# A nanobody interface with a bacterial nucleotidyltransferase domain

The target is a bacterial polymerase beta nucleotidyltransferase domain-containing protein.

Target sequence: MNYIADKIKHELGKRNIPVLKLILFGSRARGDERADSDWDILAVTGRTVEWKEKREIWFELSSALSEQGLSVDIMIKSDEEFSRDSSDKGKVSYYSCKEGVML

Starting nanobody, numbered sequentially along the chain: QVQLVESGGGLVQAGGSLRLSCAASGSIDRIYAMGWYRQAPGKQRELVAAIASGGSTDYADSVKGRFTISRDNAKNTVYLQMNSLKPGDTAVYYCNLLARVRGRALEYWGQGTQVTVSS

The two are predicted to dock like this:
């Protein structure tokens, strides 16, 4: 897990994106994962990240982590977006607050 | 072998509505995001809306409040409900898929569907 968190912090750091929280959620946070389950990670950031940057981050992280046999889905929300969305059951912020494990 | 099938475009009067759909088919390990881009003549292709796994959505400022993106996970299908259409929305709309396929992070594009909004 530390390896995944370190890679995420490195990639976002290269882009001057402050990382306020990294939250593991989903089956691995609940403890009901299969061996081949994805790692579901939410990065709460200190600035808004536009969709174009989110795509590039996804490509870079997915490629780097898959070389190590890790399937990671990263989701990015600014601190403001995270706070606003935390009570909405259709949003990842809701589940990360309810079941998340801080990294 | 991944294919995107778009439908729902056409000609509509200003103030009208259209609903676009795009279905992803083929062997896909996991979908990260689906969405819509558009390109008007003489302009660059621009994001309209995207929906990521986990339900997070992003919209271009020019369409907020008028367009709604949604996804049917069971069908790997994304929808764009376009309301209060304006002549400035006239463009070719392209479905976009970000997915892991055979362990690789890949991007796929639809063929595009024309949306024309008349005065």
């Amino acid at each position: 897990m530390n390896y995944i968190a370190d890679k995420i912090k490195h990639e976002l750091g290269k882009r001057n994106i402050p990382v306020l929280k990294l939250i593991l959620f989903g089956s691995r946070a609940r403890g009901d994962e299969r061996a081949d389950s994805d790692w579901d990670i939410l990065a709460v950031t200190g600035r808004t990240v536009e969709w174009k940057e989110k795509r590039e981050i996804w490509f870079e992280l997915s490629s780097a982590l898959s070389e190590q046999g890790l399937s990671v889905d990263i989701m990015i929300k600014s601190d403001e977006e995270f706070s606003r969305d935390s009570s909405d059951k259709g949003k990842v912020s809701y589940y990360s607050c309810k079941e998340g494990v801080m990294l | 072998q991944v294919q995107l099938v778009e439908s729902g475009g056409g000609l509509v009067q200003a103030g009208g509505s259209l609903r676009l759909s795009c279905a992803a088919s083929g062997s896909i390990d996991r979908i990260y995001a689906m969405g819509w881009y558009r390109q008007a003549p003489g302009k660059q292709r621009e994001l309209v809306a995207a929906i990521a796994s986990g339900g997070s959505t992003d919209y271009a400022d020019s369409v907020k409040g008028r367009f709604t993106i949604s996804r049917d996970n069971a069908k790997n299908t994304v929808y764009l409900q376009m309301n209060s259409l304006k002549p400035g929305d006239t463009a070719v709309y392209y479905c976009n898929l970000l997915a892991r396929v055979r362990g690789r992070a890949l991007e796929y594009w639809g063929q595009g569907t024309q949306v024309t909004v008349s005065s």

All structures and changes in binding described here are computed, and none has been confirmed by measurement.

## CDR1 and CDR3

The first design mutates Y to V at position 32, in the binder's CDR1, and predicted affinity decreases sharply. In the template, the best design so far, Y32 lies against target W58. With valine the model finds no reliable binding arrangement, perhaps because the short side chain cannot replace the ring's broad surface.

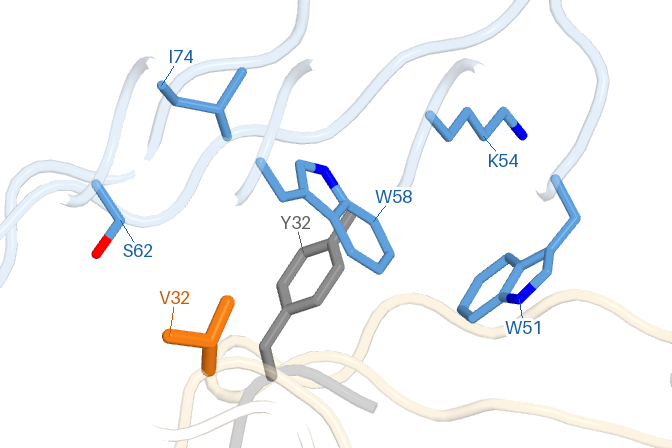
Y to V at position 32 near target W51, K54 and W58, with the old side chain gray, the new one orange and target residues blue. Dashes in these pictures mark polar contacts in a single prediction; some don't hold up in repeat predictions, and the text doesn't count them.

Changing R to L at position 100, in CDR3, makes the nanobody less likely to bind, by the model. Leucine cannot keep the arginine's salt bridge to target D38 and only grazes target W58 and S62. Binder R30 also loses its bridge to target D40, and binder G54 its backbone hydrogen bond to target V92, suggesting that R100 helps seat the wider interface.

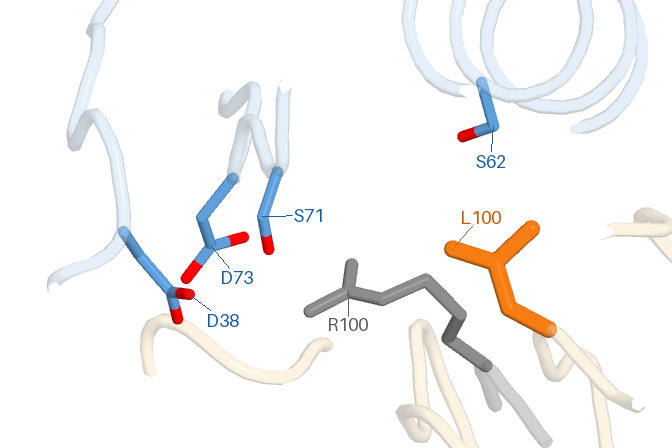
R to L at position 100, with target D38, S62, S71 and D73.

With E to D at position 107, also in CDR3, predicted affinity falls steeply. The template's glutamate forms a salt bridge with target R55, whereas the aspartate design cannot be placed with confidence. The charge is unchanged, so side-chain length may matter.

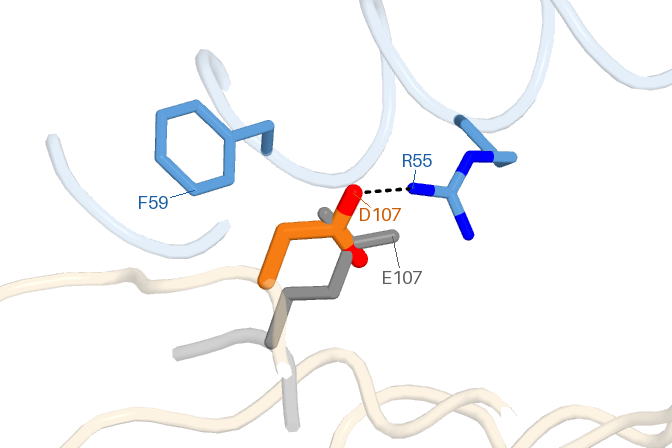
E to D at position 107, with target R55 and F59.

The next design combines R to K at position 100, L to R at position 106 and E to A at position 107, and is much less likely to bind, by the model. Before mutation, R100 and E107 pair with target D38 and R55, while L106 brushes target W58 and F59. No dependable complex emerges afterwards. Removing the acid at 107 is a plausible cause, but the mutations cannot be separated.

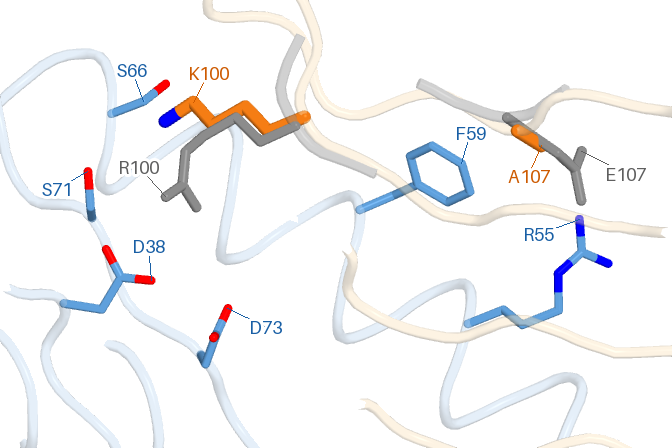
R to K at position 100 and E to A at position 107, laid onto the template's pose, with target D38, R55 and D73.

Mutating L to Y at position 98, in CDR3, brings a large decrease in predicted affinity. Leucine nestles against target W51, W58 and F59, an aromatic patch well suited to a nonpolar side chain. Tyrosine leaves the docking uncertain and may be too bulky.

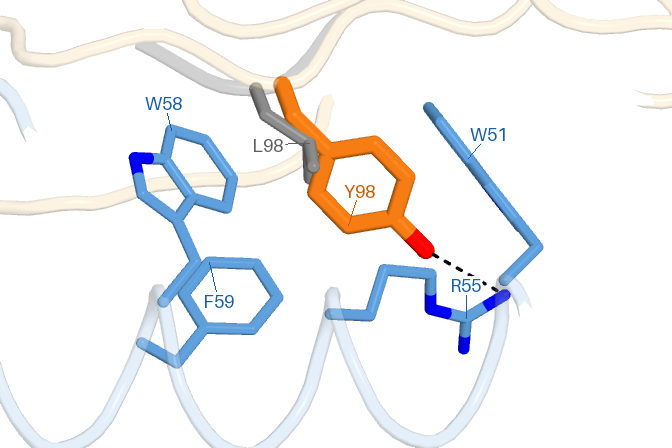
L to Y at position 98, with target W51, R55, W58 and F59.

A to L at position 105, further along CDR3, leaves the nanobody far less likely to bind, by the model. Alanine sits against target W58 and F59, and with leucine the complex is no longer reliably modelled. The branched side chain may fit poorly in these surroundings.

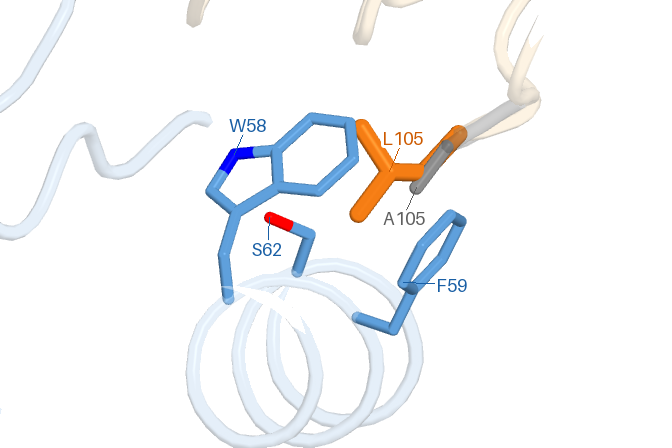
A to L at position 105, laid onto the template's pose, with target W58, F59 and S62.

For L to F at position 98, predicted affinity decreases greatly. Leucine's contacts with the target's aromatic patch again give way to an uncertain arrangement. Phenylalanine lacks tyrosine's hydroxyl, so the ring itself is the likelier problem.

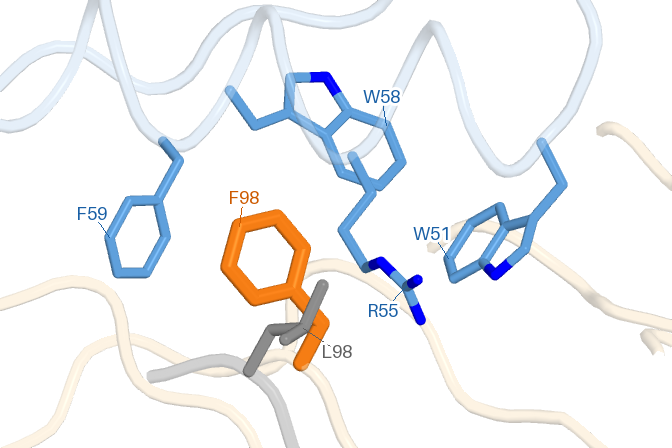
L to F at position 98, with target W51, R55, W58 and F59.

## CDR2 near target K77

When G is mutated to D at position 54, in CDR2, predicted affinity increases. Glycine offers only a backbone hydrogen bond to target V92. Aspartate rests against target M75 and V92 and forms a salt bridge with target K77, so the gain probably comes from added surface and complementary charge. This design becomes the template.

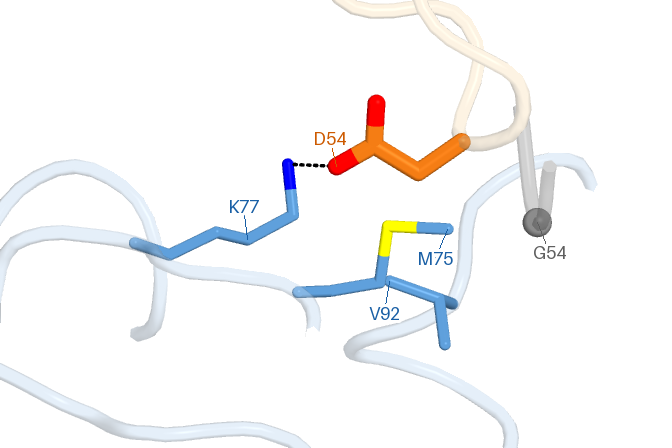
G to D at position 54, with target M75, K77 and V92.

## The helix bearing target W51, R55 and W58

Together, Y to K at position 32, L to V at position 98 and A to Y at position 105 leave predicted affinity essentially unchanged. Y32 in this template touches target W51, W58 and M75. Lysine keeps W58, bridges to target D73 and hydrogen-bonds to the backbone of target I74. Valine retains only F59 from the target's aromatic patch, while Y105 keeps alanine's contacts and adds hydrogen bonds to target S62 and D73.

New polar contacts may offset the lost packing. Position 105 can evidently hold a large residue in this combination, but the template is retained.

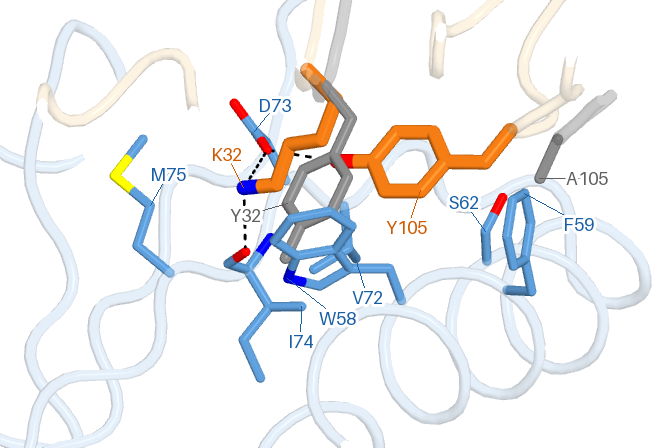
A to Y at position 105 and Y to K at position 32, with target W58, F59, S62, D73 and I74.

A design with Y to L at position 32, G to K at position 103 and E to I at position 107 is far less likely to bind, by the model. L32 only skims target W58 and S62, and I107 cannot form a salt bridge with target R55. In CDR3, K103 gains a backbone hydrogen bond to target S66, which glycine scarcely reached. The binder shifts, breaking the bridges from its R30 to target D40 and its D54 to target K77. No single mutation can be blamed.

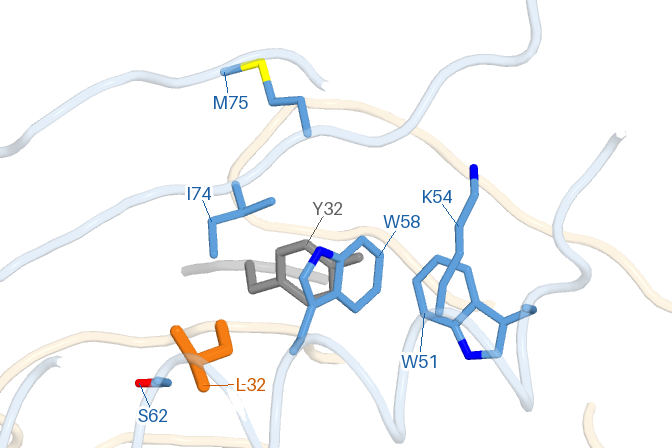
Y to L at position 32, with target W51, W58, S62 and M75.

L to Y at position 98, now on the D54 template, again lowers predicted affinity sharply. Tyrosine contacts target W58 and F59 and hydrogen-bonds to target R55, but loses target W51, as does binder framework residue L47. These contacts do not readily explain so large a decrease.

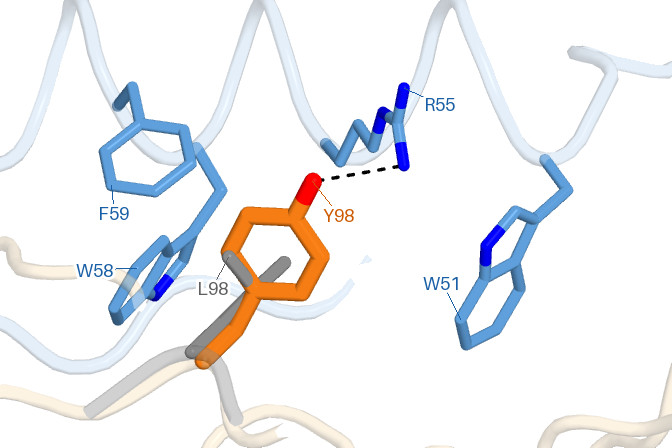
L to Y at position 98, with target W51, R55, W58 and F59.

Mutation of A to D at position 33, in CDR1, makes binding more likely, by the model. Aspartate preserves alanine's contact with target W51, adds a hydrogen bond to it and forms a salt bridge with target R55. A short acid seems well suited to these neighbouring hydrogen-bond donors. Binder N96 also gains a hydrogen bond to R55, while binder L47 and L98 lose touch with W51. D33 joins D54 in the template.

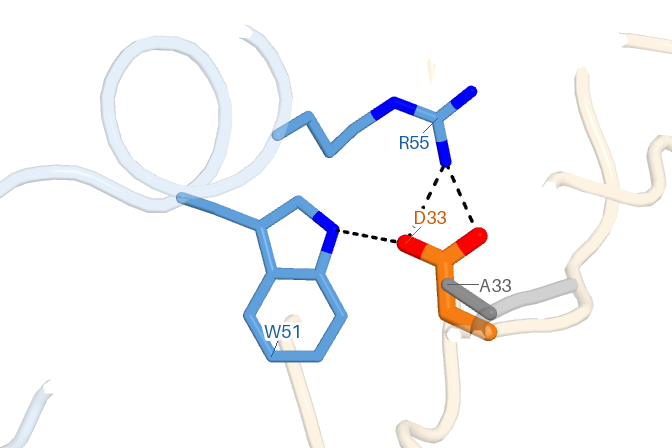
A to D at position 33, with target W51 and R55.

Predicted affinity drops greatly with D to G at position 33, D to N at position 58 and E to D at position 107. Glycine gives up the bonds to target W51 and R55. In CDR2, N58 stays against W51 and adds a hydrogen bond to target E50. D107 still bridges to R55, so that pairing alone does not preserve predicted affinity. Losing D33 probably contributes, as may the broken bridge between binder R30 and target D40.

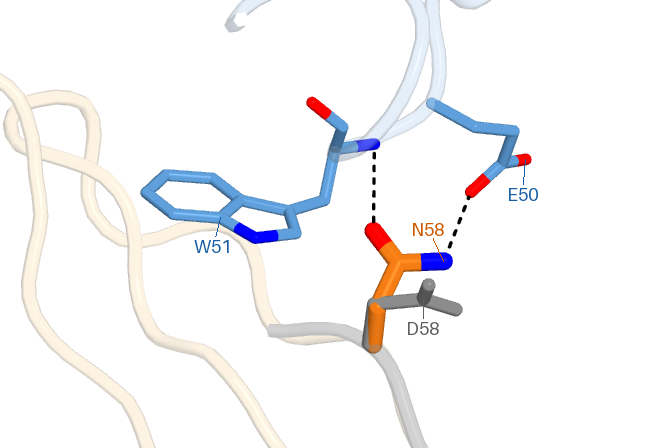
D to N at position 58, with the old binder laid onto the new pose, beside target E50 and W51.

With E to W at position 107, the nanobody is much less likely to bind, by the model. A bulky, neutral ring replaces the salt-bridge partner of target R55, and no trustworthy complex is found. D33 apparently cannot compensate.

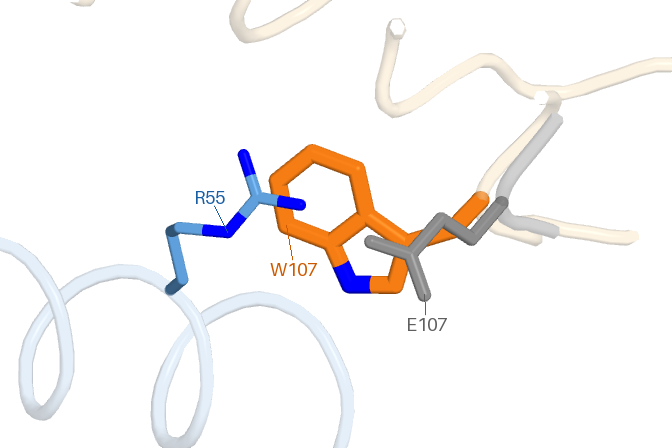
E to W at position 107, laid onto the template's pose, with target R55.

## CDR2 beside target W51

S to E at position 56, in CDR2, makes no appreciable difference to predicted affinity. Serine hardly reaches target W51, K77 and K91, whereas glutamate lies against the tryptophan and bridges to both lysines. It also approaches target D85, and this repulsion may cancel the benefit. The template stays as it is.

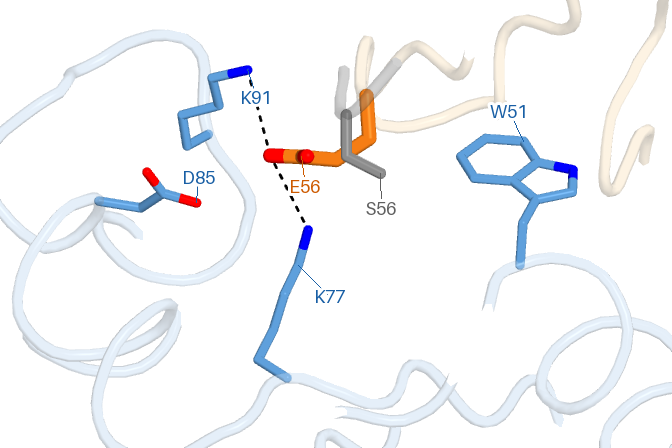
S to E at position 56, with target W51, K77, D85 and K91.

Combining G to P at position 55, S to E at position 56 and D to K at position 58 increases predicted affinity. Proline, like glycine, only brushes target K91. E56 again meets target W51, but now bridges to target K54 and lies near the like-charged target E81. K58 keeps aspartate's contact with W51, and binder D54 gains a backbone hydrogen bond to K91 while approaching target D85.

Proline may stiffen the loop, and lysine may better suit the nearby target E50. Since E56 alone was neutral, the gain appears to need at least one of its companions. All three mutations are kept.

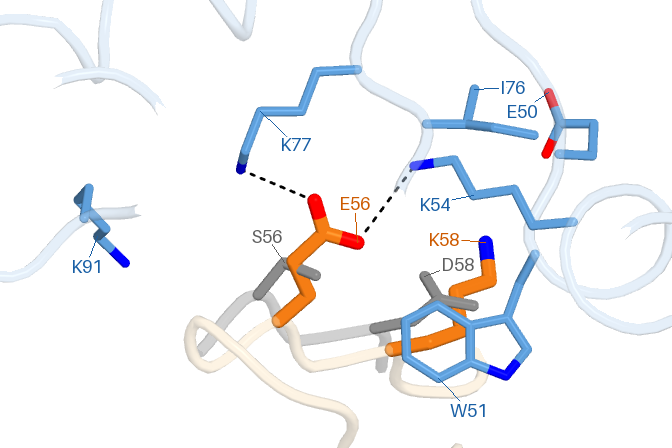
S to E at position 56 and D to K at position 58, with target E50, W51, K54, K77 and K91.

## The whole interface

This last design is the best overall, carrying D33, D54, P55, E56 and K58. Its interface is confidently modelled, and it is far more likely to bind than the starting nanobody, by the model.

Final sequence: QVQLVESGGGLVQAGGSLRLSCAASGSIDRIYDMGWYRQAPGKQRELVAAIASDPETKYADSVKGRFTISRDNAKNTVYLQMNSLKPGDTAVYYCNLLARVRGRALEYWGQGTQVTVSS

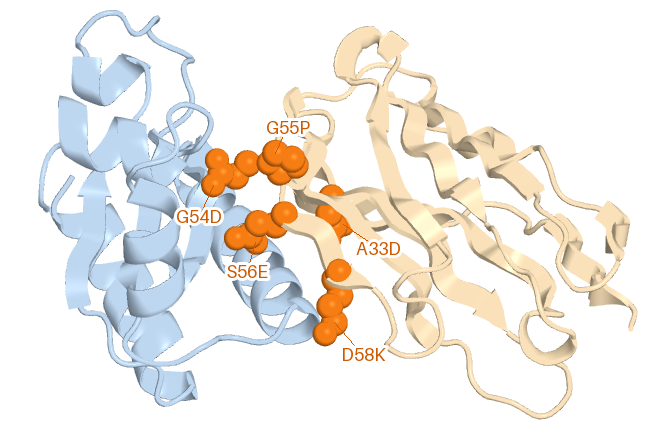
The final complex, with the target pale blue, the binder pale orange and side chains that differ from the start as orange spheres.

The predictions favor a binder that covers the target's aromatic residues and matches the charges around them. Binder Y32, L98 and A105 cover target W58, with A105 also meeting F59, while D33 and CDR2 surround target W51. Arginines at binder positions 30 and 100 suit the acidic patch of target D38, D40 and D73. Target R55 is best served by aspartate at 33 and glutamate at 107, and target K77 by aspartate at 54. P55, E56 and K58 are favored as a set.

The predictions disfavor aromatic rings at 98, valine at 32, leucine at 100 or 105, and every tested design that replaces E107, even with aspartate. Extra salt bridges need not raise predicted affinity, particularly where the new charge also lands beside a like charge on the target.